A phenylalanine on a target helix sits in the middle of today's site, with both chains of an antibody Fv gathered around it. The target is a polymerase beta nucleotidyltransferase domain-containing protein from the Bacteroidota/Chlorobiota group.

Here is the target: MEQIIQKAAQFFRDKPVKRAYLFGSAARGERTAESDVDILVDLDYENGADFFAFIDMQEALTELLQTKVDLVSSNGLSSFIKPQIDQEKQLIYEKI

And here is our starting design: VH: QVQLVQSGAEVKKPGASVKVSCKAFGYTLTVAVIHWVRQAPGQGLEWVGWILLDNGRANYAQKFQGRVTMTRDTSISTAYMELSRLRSDDTAVYYCARYVKNKENGKYRLYWGQGTMVTVSS VL: DIQMTQSPSSVSASVGDRVTIACRASQSVGVNLNWYQQRPGKAPQLLIYAANKLASGVPSRFSGSGSGTDFTLTINSLQPEDFATYYCQQMSEYTGTFGGGTKLEIK

Co-folded model of the target and the binder:
Amino acid sequence: MEQIIQKAAQFFRDKPVKRAYLFGSAARGERTAESDVDILVDLDYENGADFFAFIDMQEALTELLQTKVDLVSSNGLSSFIKPQIDQEKQLIYEKI
Amino acid sequence: QVQLVQSGAEVKKPGASVKVSCKAFGYTLTVAVIHWVRQAPGQGLEWVGWILLDNGRANYAQKFQGRVTMTRDTSISTAYMELSRLRSDDTAVYYCARYVKNKENGKYRLYWGQGTMVTVSS
Amino acid sequence: DIQMTQSPSSVSASVGDRVTIACRASQSVGVNLNWYQQRPGKAPQLLIYAANKLASGVPSRFSGSGSGTDFTLTINSLQPEDFATYYCQQMSEYTGTFGGGTKLEIK
């Protein structure tokens, strides 16, 4: 888990991302080898974030971490599930 | 070469559901995003949503929240869009589409299915 | 929801002309804007993504500009195959609103 967090944080440094968080089973310490890694991102739309950048990051993270990655943007969260994710999320990257 | 093949035309009554399939050829499942777009006769384009084939994550346009479900079956490289509680104004051609990145120049290209006409009439 | 307004709704032009089509978003979309061409009876094709990036296989006579709320598609030296309907689309990871379209007709 710590290696996954470090790899992801390093990955985001040159991406159009303001912040990234771990959430879901990985954030709760319940991850199995078959579980997705759930990552929430606050995208930096003013500095190059678009649909294509988002999908490229999804693909690249899956390759880098060698596991299924579910990349979710903060703007894509429904108001119904947002409180649950806010309770469990762990900050793993923030742009300076 | 990427090719998307959709299921055939459907005629439905109001209140029914329709499930349209989109089979993808010529790409890996780990990079596939399938968009769904509709076009009513003589009208413009309307985005319905998208699904990642590799993990099943989907996002829907607000207009369709609660009525649309997108799924996939990775064993046959197929995405599905199901629209429930159909109304006459759901009559449209439904397209699946995929953006593919050219590895050599980094540019995107869009591939479309042939479209599926869904007619909702009483 | 984000509204996308295209102008003009139609334009008549001749082969060789320069044409400009405008698209306005109801709120800032950064550079999240695509342009599509739809020929009669055909599915739409991607022309421009990220406001100004040319899609694969698209001729250089097409160009896009703008950011935030105001965007422009420019076609230099129209060719016969360019007579079609053009759509802008705000497309992010969670939305995908199309403009109403601009029909480009031969004069």

No experiment stands behind these structures or binding outcomes; all are predictions. Binder residues carry VH or VL, target residues go without a prefix, and numbering is sequential along each chain.

Our phenylalanine is F51, surrounded by VH V33, VH H35, VH W50 and VL M91. Each trial alters the working design, meaning the best so far.

We begin with VH V33M and VH Y99L. The valine lies against F51 and I55, the tyrosine against F52. Consider this pair, which tends to worsen predicted binding. Both replacements keep those partners, but VL loses contacts with E46, F52 and L43. Perhaps the longer methionine shifts the fit.

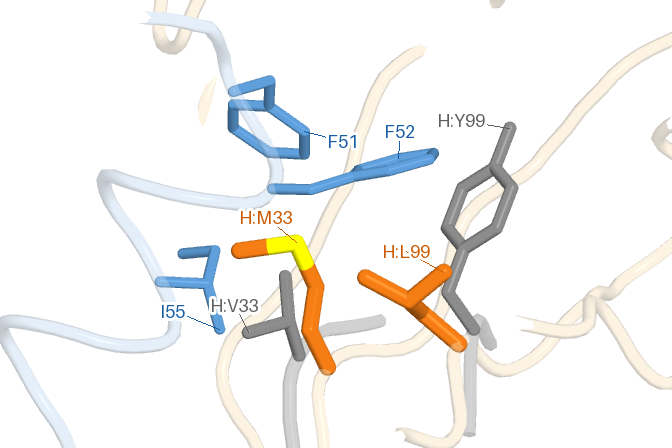
VH V33M and VH Y99L, with old side chains gray, new ones orange, and target F51, F52 and I55 blue. These views use one predicted model apiece and draw its polar contacts as dashes; the text counts only contacts that most of the models share.

Next, VH Y99F and VH Y108L replace tyrosines touching F52, the latter also hydrogen-bonded to D56. This variant's affinity is estimated to be lower than the working design's. Both new residues reach F52, but leucine cannot bond to D56, a plausible cost.

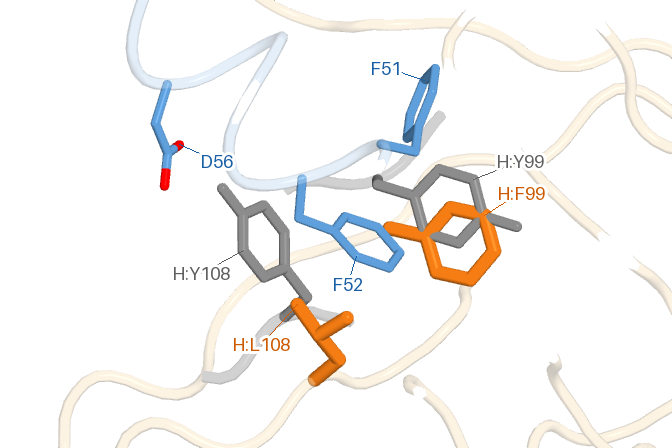
VH Y108L and VH Y99F beside target F51, F52 and D56.

VL G30Y replaces a glycine that only grazes Y45 and E46. Predicted binding after the swap: improved, tentatively. The tyrosine rests against both, and that added surface probably outweighs a lost hydrogen bond from VL S28 to E46. We carry it forward.

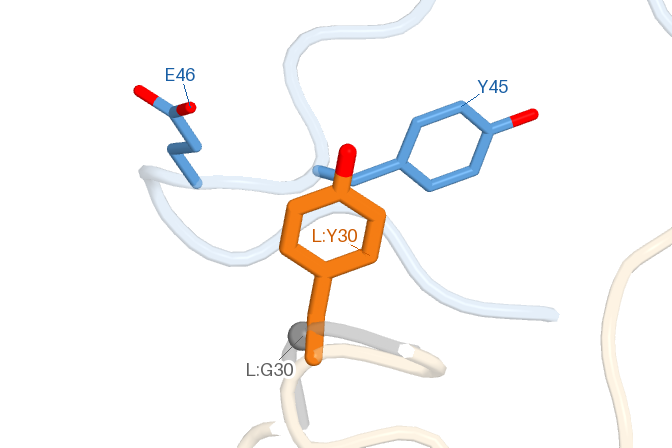
VL G30Y beside target Y45 and E46.

Now take VH H35Y and VH R57L. The histidine touches F51; the arginine forms a salt bridge with D70, bonds to the L71 backbone and contacts V72. Together, these swaps tend to worsen modelled binding. The tyrosine finds no stable contact and the leucine merely brushes L71, although VH N55 now meets D70. Either loss could be responsible.

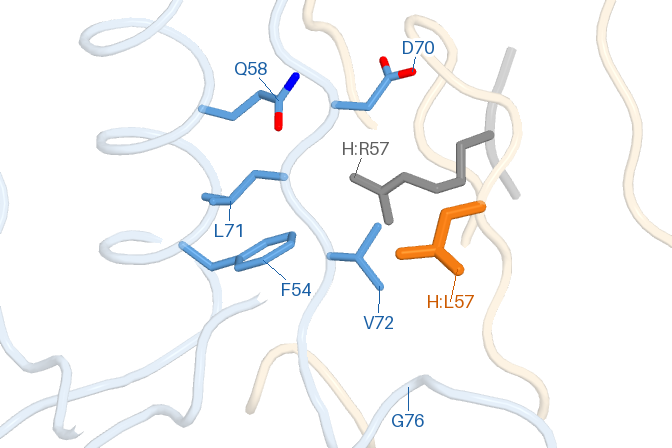
VH R57L near target D70, L71 and V72.

VH Y99V and VL N32R change residues touching F52 and D50, respectively. Affinity is estimated to be higher than the working design's, so both stay. Valine still meets F52, while arginine spans Y45 and D50. Its reach and positive charge may suit that acidic neighborhood, though we cannot credit either swap alone.

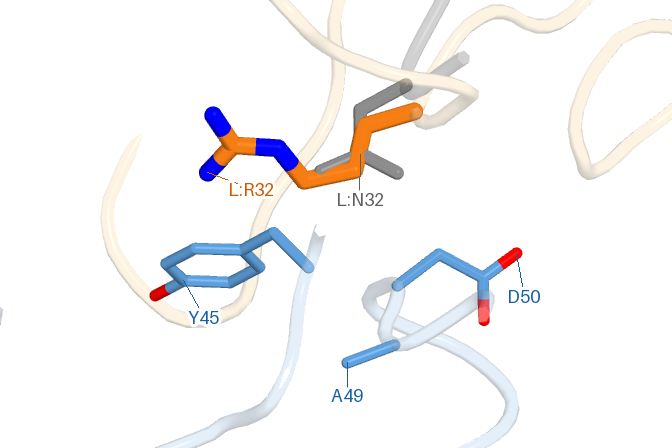
VL N32R with target Y45, A49 and D50.

With VL N34V and VL M91W, we replace an asparagine skimming F52 and a methionine lying against F51 and F52. Consider this combination, which tends to weaken predicted binding. Local contacts persist, but VH gains contacts with K68, D36 and D70 while losing E59. The bulky tryptophan may be tilting the binder.

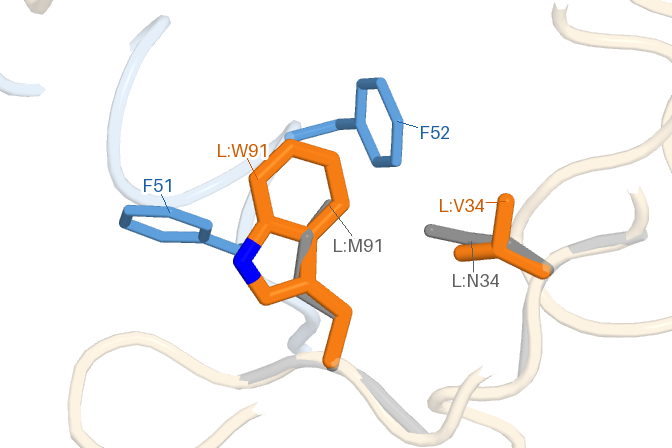
VL M91W and VL N34V beside target F51 and F52.

VL M91L changes that same methionine, alongside VL A51L, where alanine has no lasting target contact. Computed binding after these swaps: improved, tentatively, and we keep both. VL L51 remains unengaged, VL L91 touches F51 alone, and VH V99 now reaches F51 too. A compact leucine may let the chains settle around that ring, though an indirect effect of VL A51L remains possible.

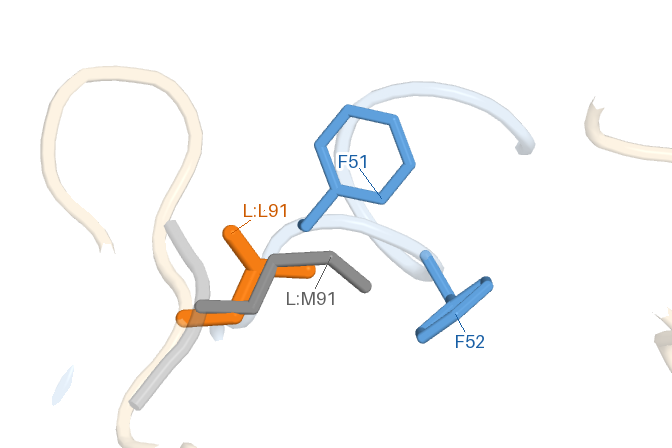
VL M91L beside target F51 and F52.

VL V31D and VL S92T replace a valine resting on G48 and a serine grazing F51. Affinity is estimated to be far lower than the working design's. Threonine still only grazes F51, while aspartate loses G48. A negative charge is probably unwelcome near E46 and D50.

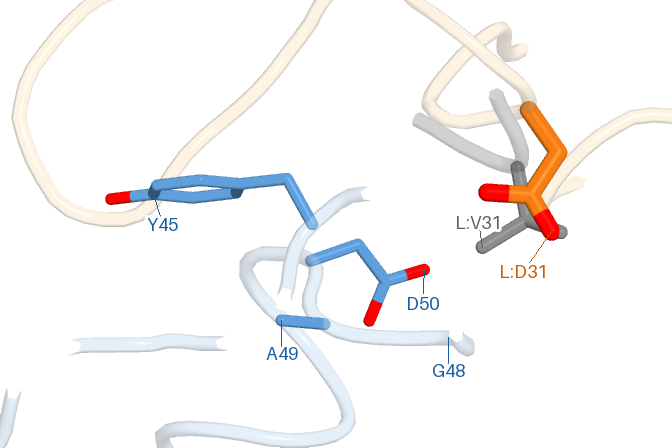
VL V31D near target Y45, G48, A49 and D50.

VH R57N and VL R32Q remove two arginines, the former engaging D70 and the L71 backbone, the latter Y45 and D50. Consider this pair, which is predicted to worsen binding greatly. The variant cannot be placed reliably, so we have no new contacts to read. Losing positive charge opposite both aspartates is a reasonable suspicion.

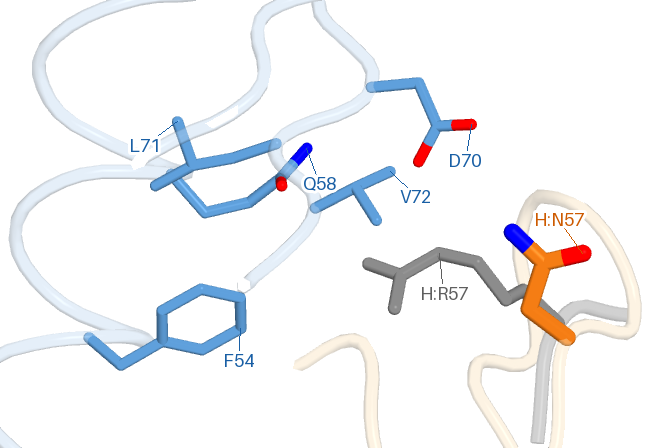
VH R57N, laid onto the earlier design's pose, near target D70, L71 and V72.

VL E93M comes alone. The glutamate nestles among L43, Y45, F54 and S73, hydrogen-bonding to Y45 and S73. Predicted binding afterward: reduced, tentatively. Methionine touches F51 and F54 and makes neither bond, suggesting that this spot needs a polar acceptor more than extra hydrophobic surface.

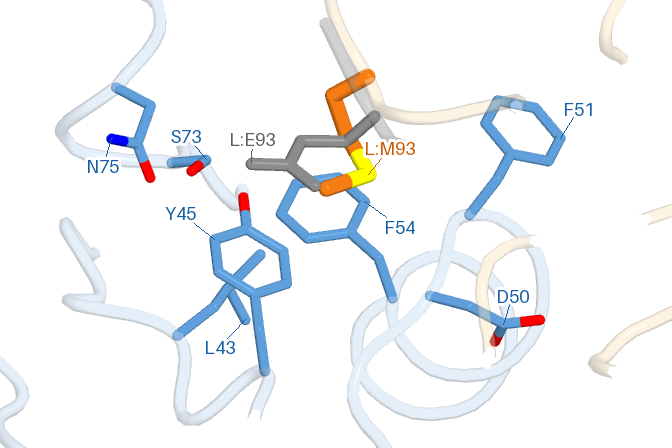
VL E93M among target L43, Y45, F51, F54 and S73.

VL E93I replaces that same glutamate, while VL R32W replaces the arginine over Y45 and D50. Estimated affinity falls far below the working design's. Tryptophan keeps both partners and bonds to the A49 backbone, but isoleucine meets only F51 and F54, and VL V31 loses G48. The glutamate's missing bonds probably hurt again, perhaps compounded by losing the arginine's charge.

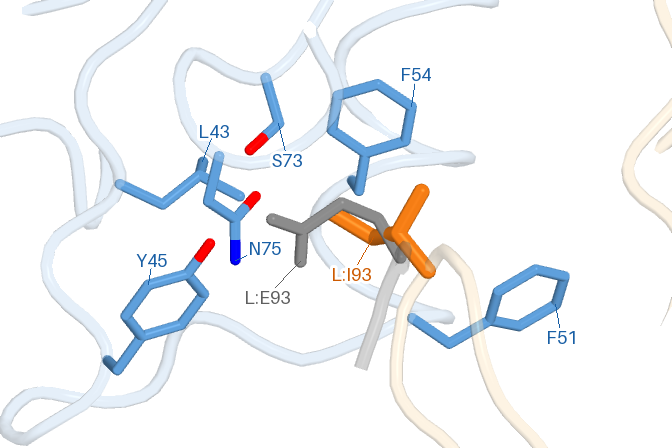
VL E93I among target Y45, F51, F54 and S73.

Turn to VH Y108R and VL Y30D. The VH tyrosine touches F52 and bonds to D56; the VL tyrosine covers Y45 and E46. These swaps tend to worsen modelled binding sharply. Arginine keeps F52 and even forms salt bridges with D50 and D56, while aspartate retains only Y45. Those bridges apparently cannot repay the loss of the rings and an acid placed near E46.

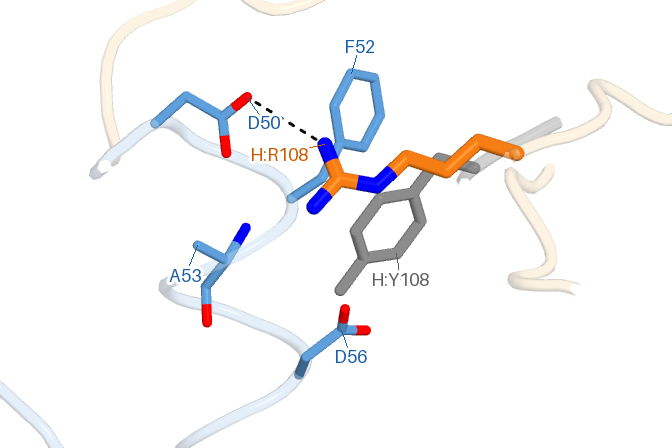
VH Y108R, with the old binder laid onto the new pose, near target D50, F52 and D56.

VH R57K and VL L91F alter the arginine holding D70 and L71, and the leucine against F51. Expected binding after this pair: reduced, tentatively. Lysine preserves the salt bridge but drops the backbone bond; phenylalanine touches F51, but VH V99 no longer does. Either the missing bond or crowding at F51 could explain it.

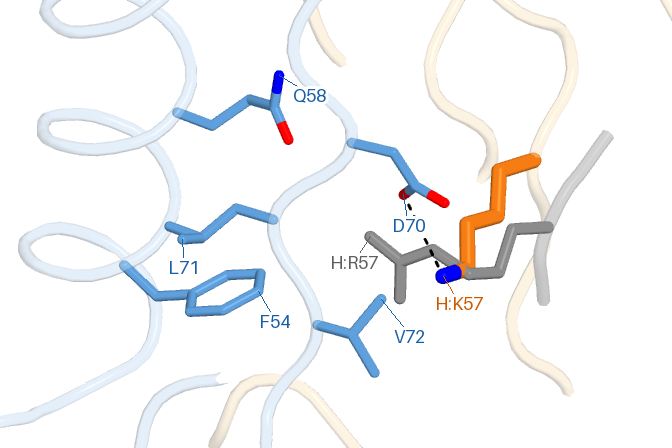
VH R57K near target D70, L71 and V72.

VH Y108K and VL V31L replace the tyrosine on F52 and D56 and the valine on G48. This variant's affinity is estimated to be much lower than the working design's. No trustworthy arrangement of the complex emerges, so contacts cannot explain the result, though losing that tyrosine may again contribute.

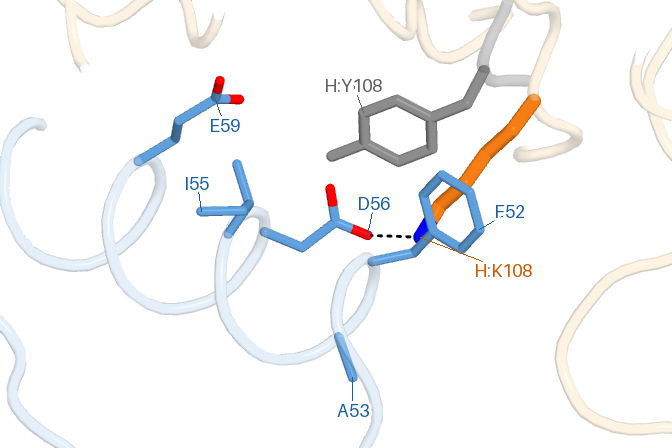
VH Y108K near target F52, I55 and D56.

VH V99 touches F51 and F52. Consider VH V99I, which tends to leave predicted binding alone. Isoleucine meets the same rings, so its extra carbon seems tolerated without adding anything. We keep valine.

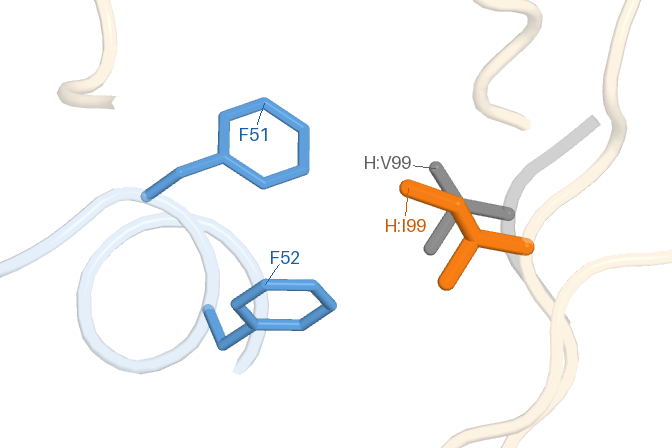
VH V99I beside target F51 and F52.

VH N59Y and VL R32K replace an asparagine brushing G76 and the arginine on Y45 and D50. Predicted binding after these swaps: greatly reduced, tentatively. Tyrosine finds no steady partner, while lysine keeps the arginine's. Elsewhere VH gains contacts with T62, I55 and Q58, and VH V99 loses F51. The binder may have shifted, but the contacts hardly explain so large a drop.

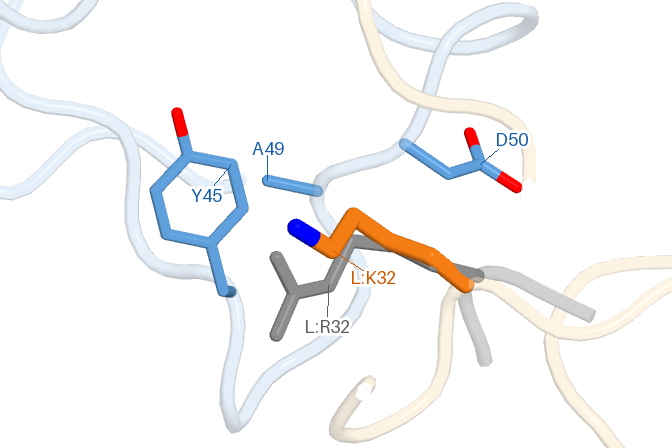
VL R32K with target Y45, A49 and D50.

Our best design therefore carries VH Y99V, VL G30Y, VL N32R, VL A51L and VL M91L. It is predicted to bind far better than the start, with a confidently modelled interface.

Here is its sequence: VH: QVQLVQSGAEVKKPGASVKVSCKAFGYTLTVAVIHWVRQAPGQGLEWVGWILLDNGRANYAQKFQGRVTMTRDTSISTAYMELSRLRSDDTAVYYCARVVKNKENGKYRLYWGQGTMVTVSS VL: DIQMTQSPSSVSASVGDRVTIACRASQSVYVRLNWYQQRPGKAPQLLIYALNKLASGVPSRFSGSGSGTDFTLTINSLQPEDFATYYCQQLSEYTGTFGGGTKLEIK

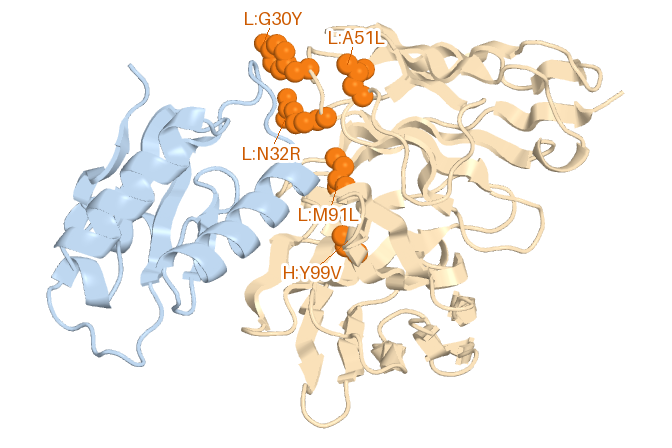
The final complex, with the target pale blue, the binder pale orange, and side chains that differ from the start as orange spheres.

So what does this target want? Around F51 and F52, the predictions favor compact hydrophobic side chains, valine or isoleucine at VH 99 and leucine at VL 91, framed by VH H35, VH W50 and VL Y49. They favor tyrosine at VL 30 to cover Y45 and E46, and at VH 108 to touch F52 while bonding to D56. The acidic rim is met by VH R57 at D70, VH K101 at D56 and VL R32 at D50, while VL E93 bonds to Y45 and S73.

The predictions discourage a hydrophobic replacement for that glutamate. With less certainty, because the swaps come in pairs, they also discourage acids at VL 30 and VL 31, aromatic bulk at VL 91, and trading either arginine away, even for lysine.